# Minibinder variants against a Pseudomonas OmpR/PhoB-type domain

The target is an OmpR/PhoB-type domain-containing protein from Pseudomonas.

Target sequence: MIVDKKTSTLAFDLPSPVEKNNSLESLMANLQPWSFNKPECLLIGDETTINLTPTECIVLDLLASGTERVVSNEEILVRLNKDPGNYKGLRMCLSRLQAKFKKVTKGDNLFRPVRNRGYCLTQVIHPD

Starting binder sequence: MEELLEKIAKIVKENYEEYKNLDYEDDDFGPELSFLFSLDGYDVYAGKEKSQKDVEIYLYKKGEKNPLPKPLMNSLIDYIRKENQ

The two are predicted to dock like this:
Amino acid sequence: MIVDKKTSTLAFDLPSPVEKNNSLESLMANLQPWSFNKPECLLIGDETTINLTPTECIVLDLLASGTERVVSNEEILVRLNKDPGNYKGLRMCLSRLQAKFKKVTKGDNLFRPVRNRGYCLTQVIHPD
Amino acid sequence: MEELLEKIAKIVKENYEEYKNLDYEDDDFGPELSFLFSLDGYDVYAGKEKSQKDVEIYLYKKGEKNPLPKPLMNSLIDYIRKENQ
């Protein structure tokens, strides 16, 4: 049974545009947008700045730009000037980038694999 | 929004029922058992590691790289959790 059982409290049951605005504002206040400063290889959050290696910066740029949601393994390897079959090198790079983000965010993911396709961005990233 | 969430939950449940017997392994950066689908102008990612209790979900507007804010995704996860009980 769902939130519409809010009639259980008198103050909460009163109709109010402020309550709808507060709920929306509460959702927006929980937003953790990141600013990506590509020239400086920085990923900037509210209280934290993540330094990216040049390789990590290239990967993030690829994930956060372009028209395709999913970036394939081949696309990343080509952008990194690596052999198309270098899956171990790719996995190591992606693992380090993800671990760096998880450490700073205490478990949030910057990107996720899409089965048999590649990876997609899972954070809100804006140009700085 | 409730109608969209219900449609998404149904599709996620059906896909996981289809995939639950597939052989897969998680990797260092997330679940290998994951899928992405389109619905009503949105793209939806759903993924779950073997060790996780809940499905991880991200929503995207068509043509946008960034997902919608995390609180919306948490509301959808909570809805799916209730549907699976």

All structures and binding outcomes here are computed predictions; none is measured.

## 1. Glu83 to Leu

True or false: the Glu83 to Leu variant binds less tightly than the incumbent, the best binder so far (here, the starting design).

Prediction: False; binding is roughly equal. Neither side chain at this site in the binder's second helix keeps contact with the target. As the pose shifts, binder Asp28 replaces Asp27 and Phe29 against target Arg91. The edit is not kept.

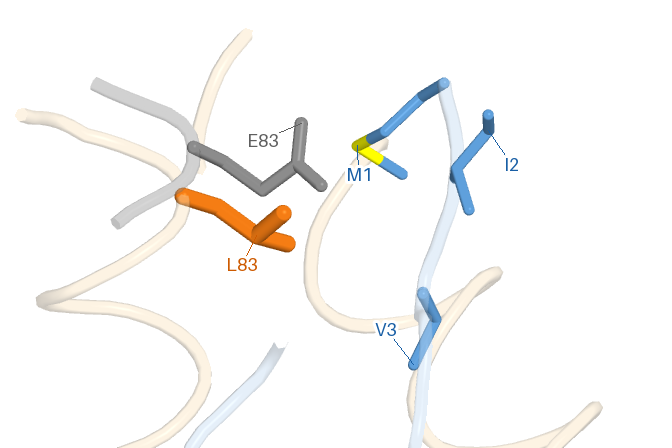
Glu83 to Leu, with the old side chain gray, the new one orange, and target Met1, Ile2 and Val3 blue. The close-ups each come from a single predicted structure, whose polar contacts are dashed; the text follows the consensus of the predictions, so the two can differ.

## 2. Asp23 to Gln

Changing Asp23 to Gln would impair recognition of the target. True?

Prediction: Not true; recognition stays steady. This binder loop position has no lasting target partner before or after. The binder shifts, its Tyr45 gaining a hydrogen bond to target Arg112 and its Asp27 losing a salt bridge to target Arg91. The incumbent stays.

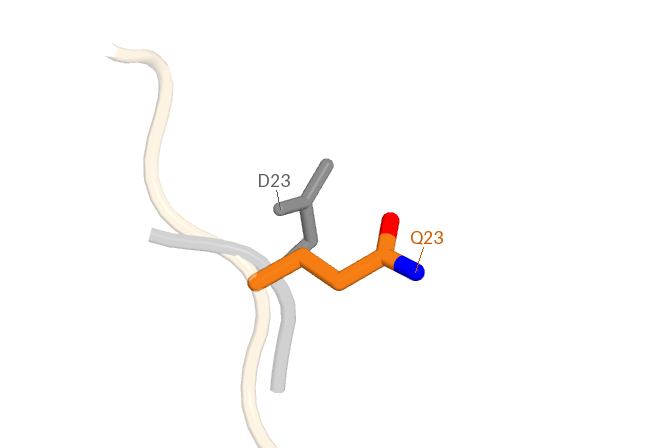
Asp23 to Gln, with no target residue near enough to draw.

## 3. Asp23 to Glu, Asp27 to Pro, Pro67 to Asn

What verdict would you give Asp23 to Glu, Asp27 to Pro and Pro67 to Asn together?

Prediction: Unfavourable; binding goes down. Of these binder loop residues, Asp27 pairs with target Arg91 and Pro67 rests against target Thr122, Gln123 and Val124, while Asp23 has no steady partner. Losing the charge or the ring's packing could matter, but the variant cannot be placed reliably and is dropped.

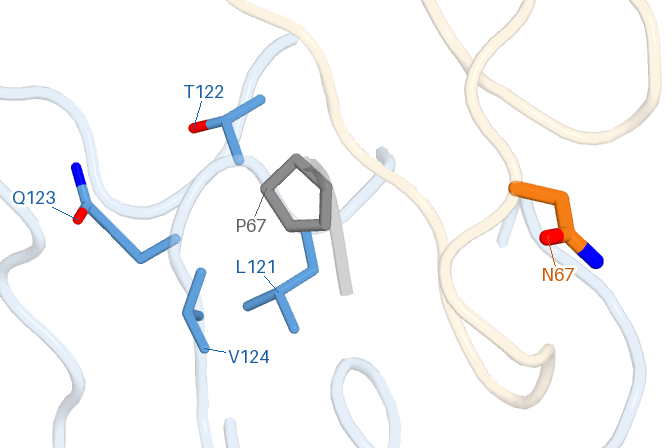
Pro67 to Asn, overlaid on the earlier pose beside target Thr122, Gln123 and Val124.

## 4. Lys82 to His

True or false: Lys82 to His would boost affinity for the target.

Prediction: False; affinity stays level. Neither residue engages the target from the binder's second helix. The shifted pose separates binder Asp27 and Phe29 from target Arg91 and removes binder Lys65's packing against target Glu68, apparently at little cost. The incumbent remains.

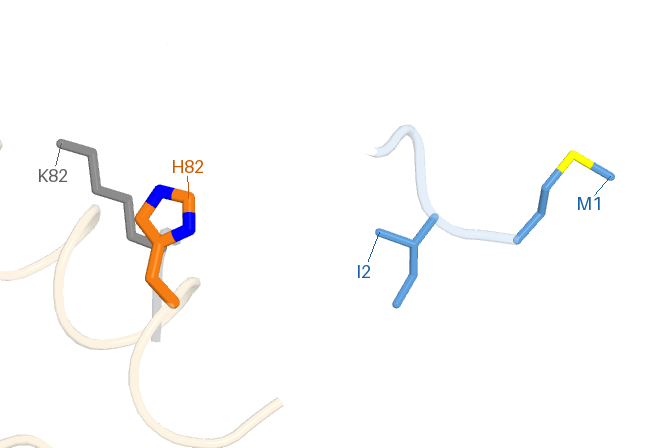
Lys82 to His, with target Met1 and Ile2.

## 5. Tyr60 to Glu

Which way does affinity move with Tyr60 to Glu?

Prediction: Downward. Tyr60, on the binder's third strand, lies against target Arg69 and hydrogen-bonds to the backbone of target Leu121. Glutamate might attract arginine, but probably cannot replace the ring's broad face or the hydroxyl's reach. The variant has no dependable pose and is set aside.

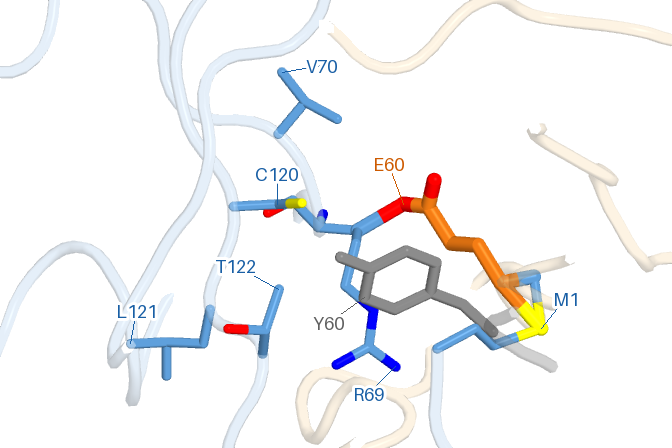
Tyr60 to Glu, with target residues including Arg69, Cys120 and Leu121.

## 6. Asp43 to Gln, Lys61 to Tyr, Pro71 to Tyr

Is combining Asp43 to Gln, Lys61 to Tyr and Pro71 to Tyr an upgrade for binding?

Prediction: No, it's a downgrade. In the incumbent, strand residues Asp43 and Lys61 hold target Arg69 by a salt bridge and a backbone hydrogen bond respectively, and loop residue Pro71 touches target Leu27. Neutralising Asp43 may hurt, but the edits come together and the new pose is uncertain. None is kept.

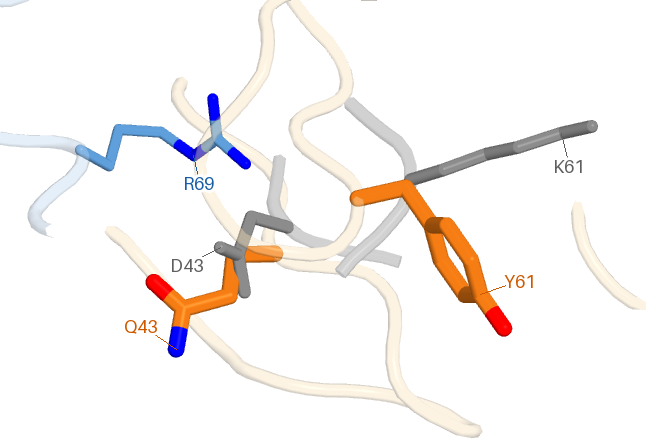
Asp43 to Gln and Lys61 to Tyr, overlaid on the earlier pose beside target Arg69.

## 7. Asn66 to His

True or false: the Asn66 to His variant binds less tightly than the incumbent.

Prediction: True, it binds less tightly. Binder loop residue Asn66 nestles against target Val124 and Ile125, hydrogen-bonding to the latter's backbone. A bulkier histidine ring may not reproduce that small amide's geometry, though no trustworthy pose shows this. Asn66 stays.

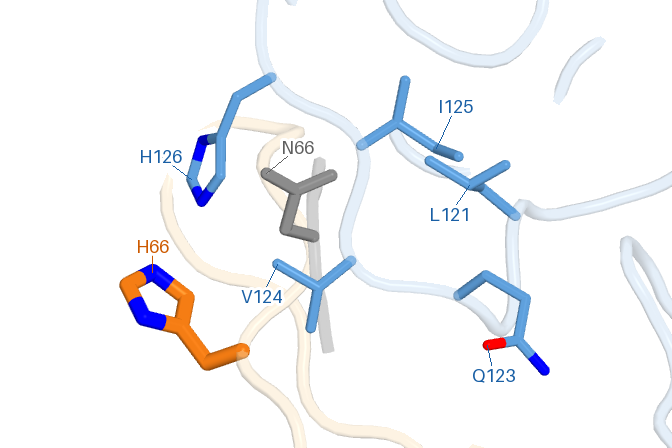
Asn66 to His, overlaid on the earlier pose near target Val124, Ile125 and His126.

## 8. Pro31 to Ser, Pro69 to Val, Arg81 to Lys

Together, Pro31 to Ser, Pro69 to Val and Arg81 to Lys would impair recognition. True?

Prediction: Not true; recognition improves greatly. In the binder's loops, Ser31 only grazes target Arg112 and Pro113, where proline packs, and position 69 moves from target Leu31 to Met28. Helix position 81 has no steady contact either way.

The shifted pose brings binder Pro67 and Lys70 onto target Leu31 and pairs binder Glu49 with target Lys102, while Lys70 gives up its salt bridge to target Asp108. Removing two rigid prolines may let the loops settle better, but no single edit can take credit. This variant becomes the incumbent.

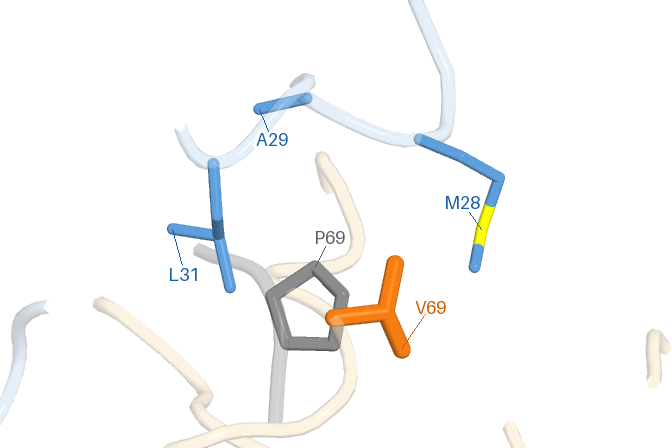
Pro69 to Val, with target Met28, Ala29 and Leu31.

## 9. Tyr45 to Phe

What verdict would you give Tyr45 to Phe?

Prediction: Unfavourable; binding goes down. On the binder's second strand, either ring covers target Arg112, Val114 and Cys120. Phenylalanine, however, loses the hydrogen bond to the backbone of target Pro113, and the pose shifts. The hydroxyl appears to matter, and Tyr45 stays.

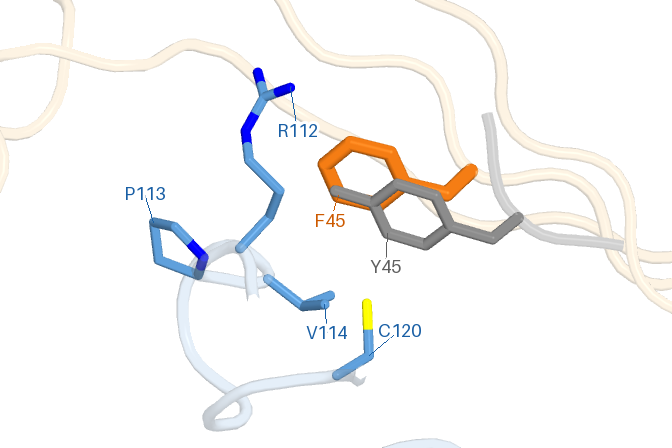
Tyr45 to Phe, with target Arg112, Pro113, Val114 and Cys120.

## 10. Glu6 to Asn, Asp43 to Tyr, Glu49 to Leu

True or false: Glu6 to Asn, Asp43 to Tyr and Glu49 to Leu would jointly boost affinity.

Prediction: False; affinity falls sharply. The incumbent's Asp43 pairs with target Arg69, and its loop residue Glu49 pairs with target Lys102 while touching Arg112. Glu6, in the binder's first helix, has no steady partner. Removing acids that face basic residues plausibly hurts, although the new arrangement is unresolved. The variant is dropped.

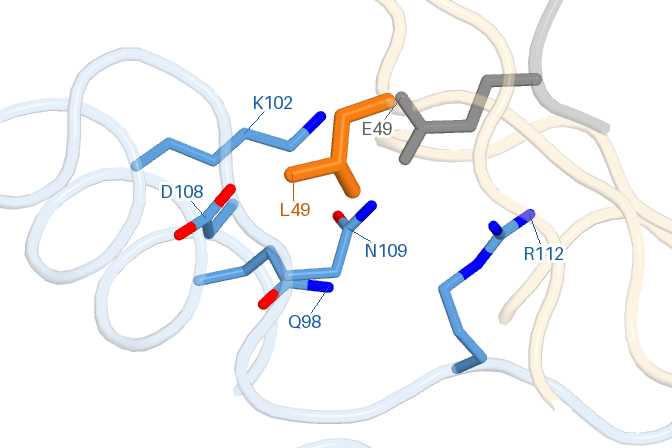
Glu49 to Leu, overlaid on the earlier pose near target Lys102, Asn109 and Arg112.

## 11. Glu6 to Ala, Gly47 to Asp, Ser75 to Gln

Which way does affinity move with Glu6 to Ala, Gly47 to Asp and Ser75 to Gln?

Prediction: Steeply downward. On the binder's second strand, Asp47 forms a salt bridge with target Arg112, which glycine hardly reaches. In its helices, Gln75 now brushes target Leu27 and position 6 remains unengaged.

The pose shifts: binder Glu25 and Glu32 gain contacts with target Arg115 and Pro113 respectively, but binder Tyr24 and Ser34 lose contacts with Arg115, and binder Leu36 leaves target Arg69. A new salt bridge need not improve a design, and the incumbent holds.

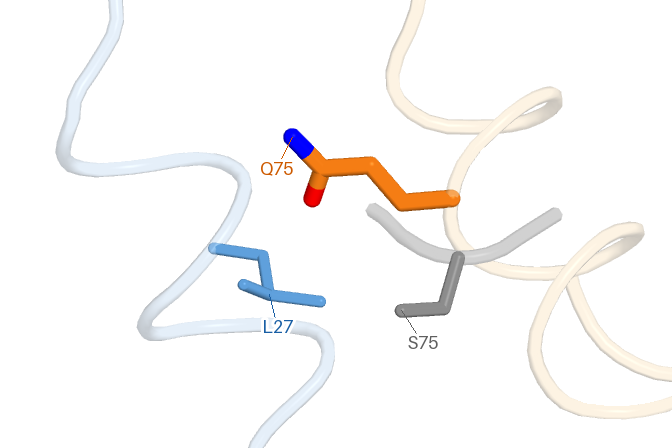
Ser75 to Gln beside target Leu27, with the old binder overlaid on the new pose.

## 12. Tyr60 to Asp

Is Tyr60 to Asp an upgrade over the incumbent for binding?

Prediction: No, it's a large downgrade. The variant finds no reliable placement and is discarded. Like glutamate, aspartate lacks the ring and hydroxyl that meet target Arg69 and Leu121, suggesting that opposite charge alone is insufficient here.

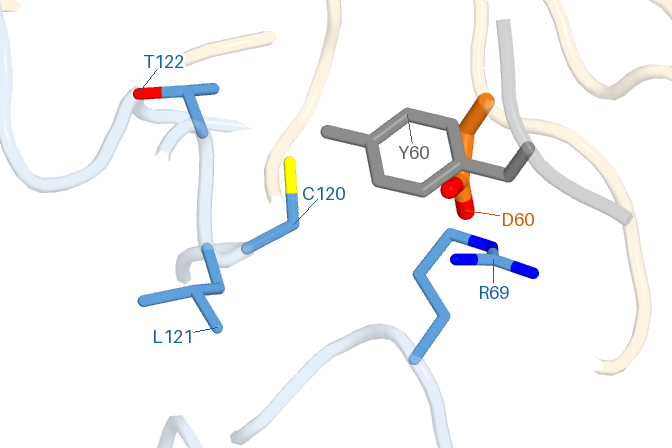
Tyr60 to Asp, overlaid on the earlier pose near target Arg69, Cys120, Leu121 and Thr122.

## 13. Tyr24 to Glu, Leu33 to Tyr, Lys65 to Ile

True or false: with Tyr24 to Glu, Leu33 to Tyr and Lys65 to Ile, the variant binds less tightly than the incumbent.

Prediction: True, far less tightly. Binder loop position 24 loses target Arg115. On the first strand, Tyr33 engages target Arg112 through Arg115 and Thr122, whereas leucine only skims Arg112. Binder loop residue Lys65 hydrogen-bonds to the target backbone at Leu62, Leu63, Ser65 and Glu68; isoleucine merely rests on target Gly66 and Leu121. Losing that polar anchor may outweigh the gains, though combined edits and a shifted pose blur the cause. None is kept.

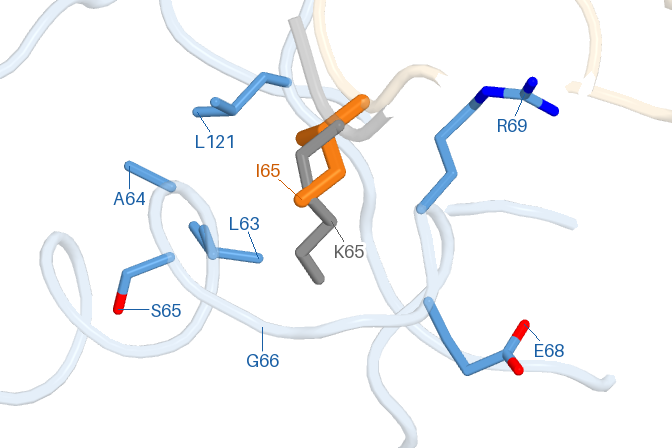
Lys65 to Ile, with target residues including Leu63, Ser65, Gly66, Glu68 and Leu121.

## 14. Tyr58 to Trp

Changing Tyr58 to Trp would impair recognition of the target. True?

Prediction: Not true; recognition improves. Both rings sit against target Thr122 from the binder's third strand, but the larger one may seat the binder better. In the shifted pose, binder Glu2 meets target Leu24, and the backbones of binder Phe29 and Ser31 hydrogen-bond to target Gln98 and Arg112 respectively.

Binder Tyr24, Ser34 and Leu36 lose the same contacts as in variant 11, so those losses alone do not explain that result. This variant becomes the incumbent.

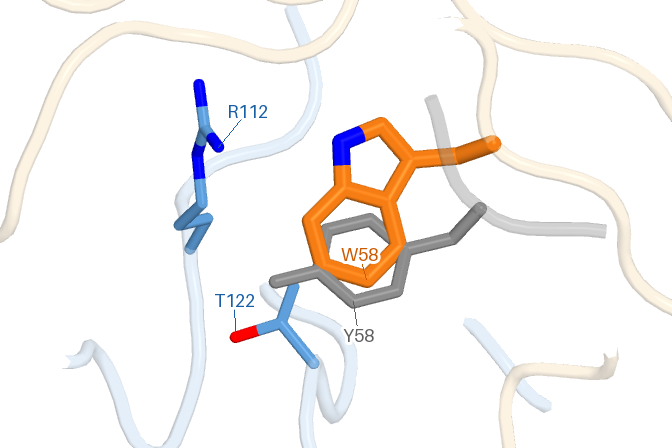
Tyr58 to Trp, with target Arg112 and Thr122.

## 15. Ile80 to Tyr

What verdict would you give Ile80 to Tyr?

Prediction: Strongly unfavourable; binding drops a long way. Ile80, in the binder's second helix, has no steady target contact, and tyrosine only grazes target Ser23 and Leu24. Binder Tyr19 and Ser34 gain contacts with target Arg115, but binder Phe29 and Ser31 lose their hydrogen bonds to target Gln98 and Arg112. The larger ring may disturb the binder's own packing. Ile80 stays.

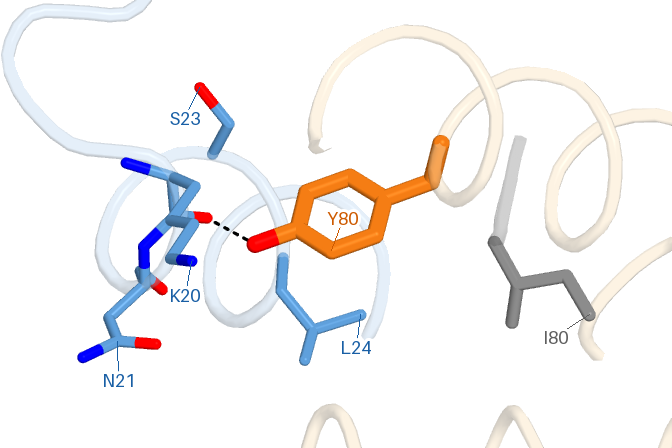
Ile80 to Tyr near target Ser23 and Leu24, with the old binder overlaid on the new pose.

## 16. Phe29 to Tyr, Asp43 to Tyr, Pro71 to Gln

True or false: Phe29 to Tyr, Asp43 to Tyr and Pro71 to Gln would jointly boost affinity.

Prediction: False; affinity goes far down. Binder loop residue Phe29 sits among target Arg91, Leu94, Ser95, Phe111 and Tyr119; in the shifted pose, tyrosine reaches only target Pro113 and Tyr119. Binder Tyr43 touches target Arg69 without the salt bridge, and Gln71 scarcely meets target Leu27. Any of these losses could contribute, and the incumbent stands.

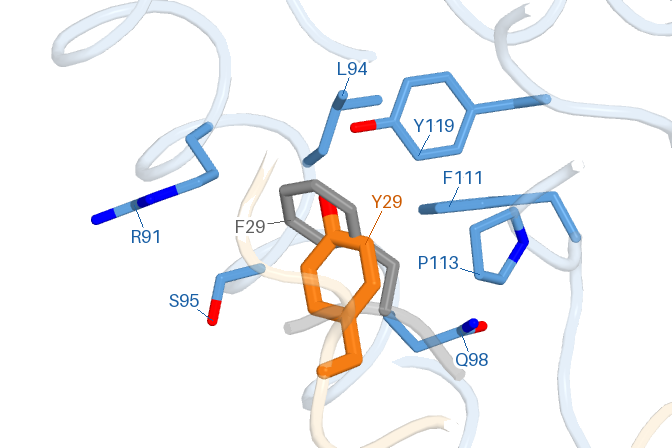
Phe29 to Tyr, with target residues including Leu94, Phe111, Pro113 and Tyr119.

## 17. Asp28 to Glu

Which way does affinity move with Asp28 to Glu?

Prediction: Nowhere much; it stays put. Either acid in this binder loop pairs with target Arg91. The longer glutamate adds a hydrogen bond to target Ser95 without evident benefit, so Asp28 stays.

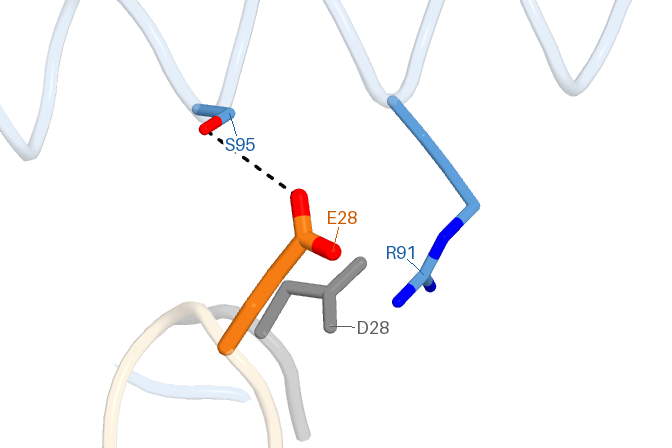
Asp28 to Glu, with target Arg91 and Ser95.

## 18. Asp43 to Phe, Glu56 to Asp, Val69 to Asp

Is combining Asp43 to Phe, Glu56 to Asp and Val69 to Asp an upgrade for binding?

Prediction: No, it's a major downgrade. These edits remove the charge facing target Arg69, shorten the third-strand acid that reaches target Arg112, and put a charge where valine meets nonpolar target Met28. Each could hurt, but there is no credible pose to inspect. The variant is dropped.

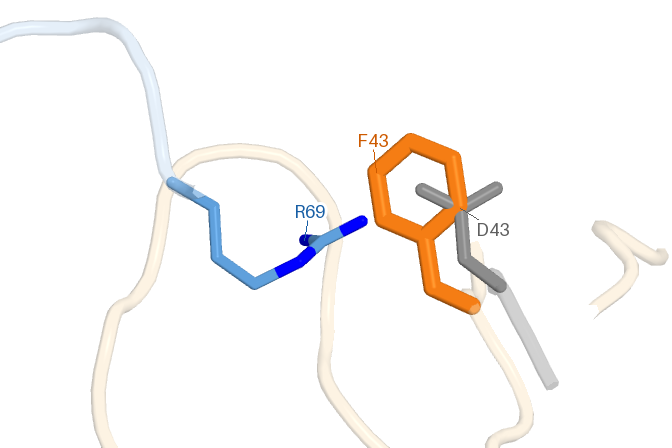
Asp43 to Phe, overlaid on the earlier pose beside target Arg69.

## 19. Met1 to Phe

True or false: the Met1 to Phe variant binds less tightly than the incumbent.

Prediction: True, it binds less tightly. Both side chains at the binder's amino terminus lie against target Met28, so the contacts do not explain the difference. Met1 stays.

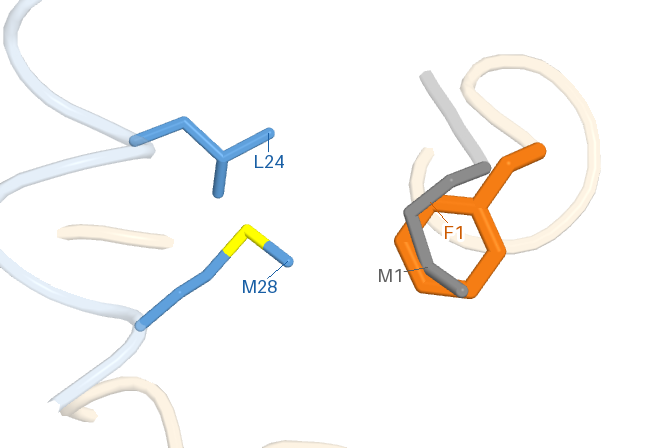
Met1 to Phe, with target Leu24 and Met28.

## What does this target want from a binder?

Variant 14 is the best overall, with predicted binding far better than the start's. It carries Pro31 to Ser, Tyr58 to Trp, Pro69 to Val and Arg81 to Lys.

Final binder sequence: MEELLEKIAKIVKENYEEYKNLDYEDDDFGSELSFLFSLDGYDVYAGKEKSQKDVEIWLYKKGEKNPLVKPLMNSLIDYIKKENQ

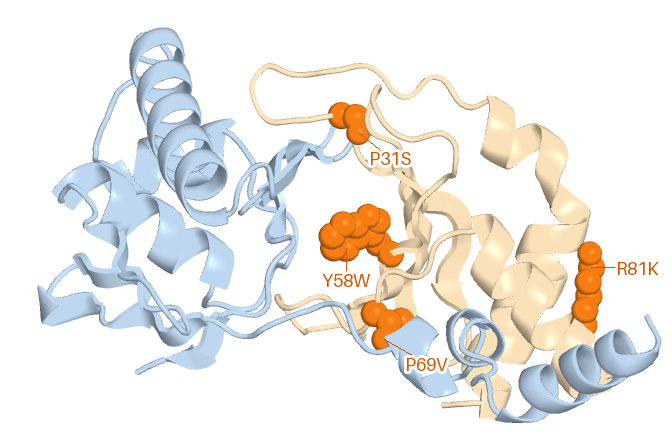
The final complex, with the target pale blue, the binder pale orange, and side chains that differ from the start as orange spheres.

The predictions favour acids facing the target's arginines: Asp43 at Arg69, Glu49 and Glu56 at Arg112, and either Asp or Glu at position 28 beside Arg91. They also favour particular binder rings: Phe29 among target Leu94, Phe111 and Tyr119, Trp58 against target Thr122, and tyrosines at 45 and 60 that both pack and hydrogen-bond. Binder Lys65 and Asn66 supply polar links to the target backbone, Ser31 bonds to target Arg112, and compact, nonpolar Val69 and Pro71 meet target Met28 and Leu27. Support is most direct at binder positions 45, 58, 60 and 66, where single edits change the outcome.

The predictions argue against acids at binder position 60, phenylalanine at 1 or 45, histidine at 66 and tyrosine at 80. Replacing Asp43 also looks risky: every variant that does so fares worse, although each carries other edits too.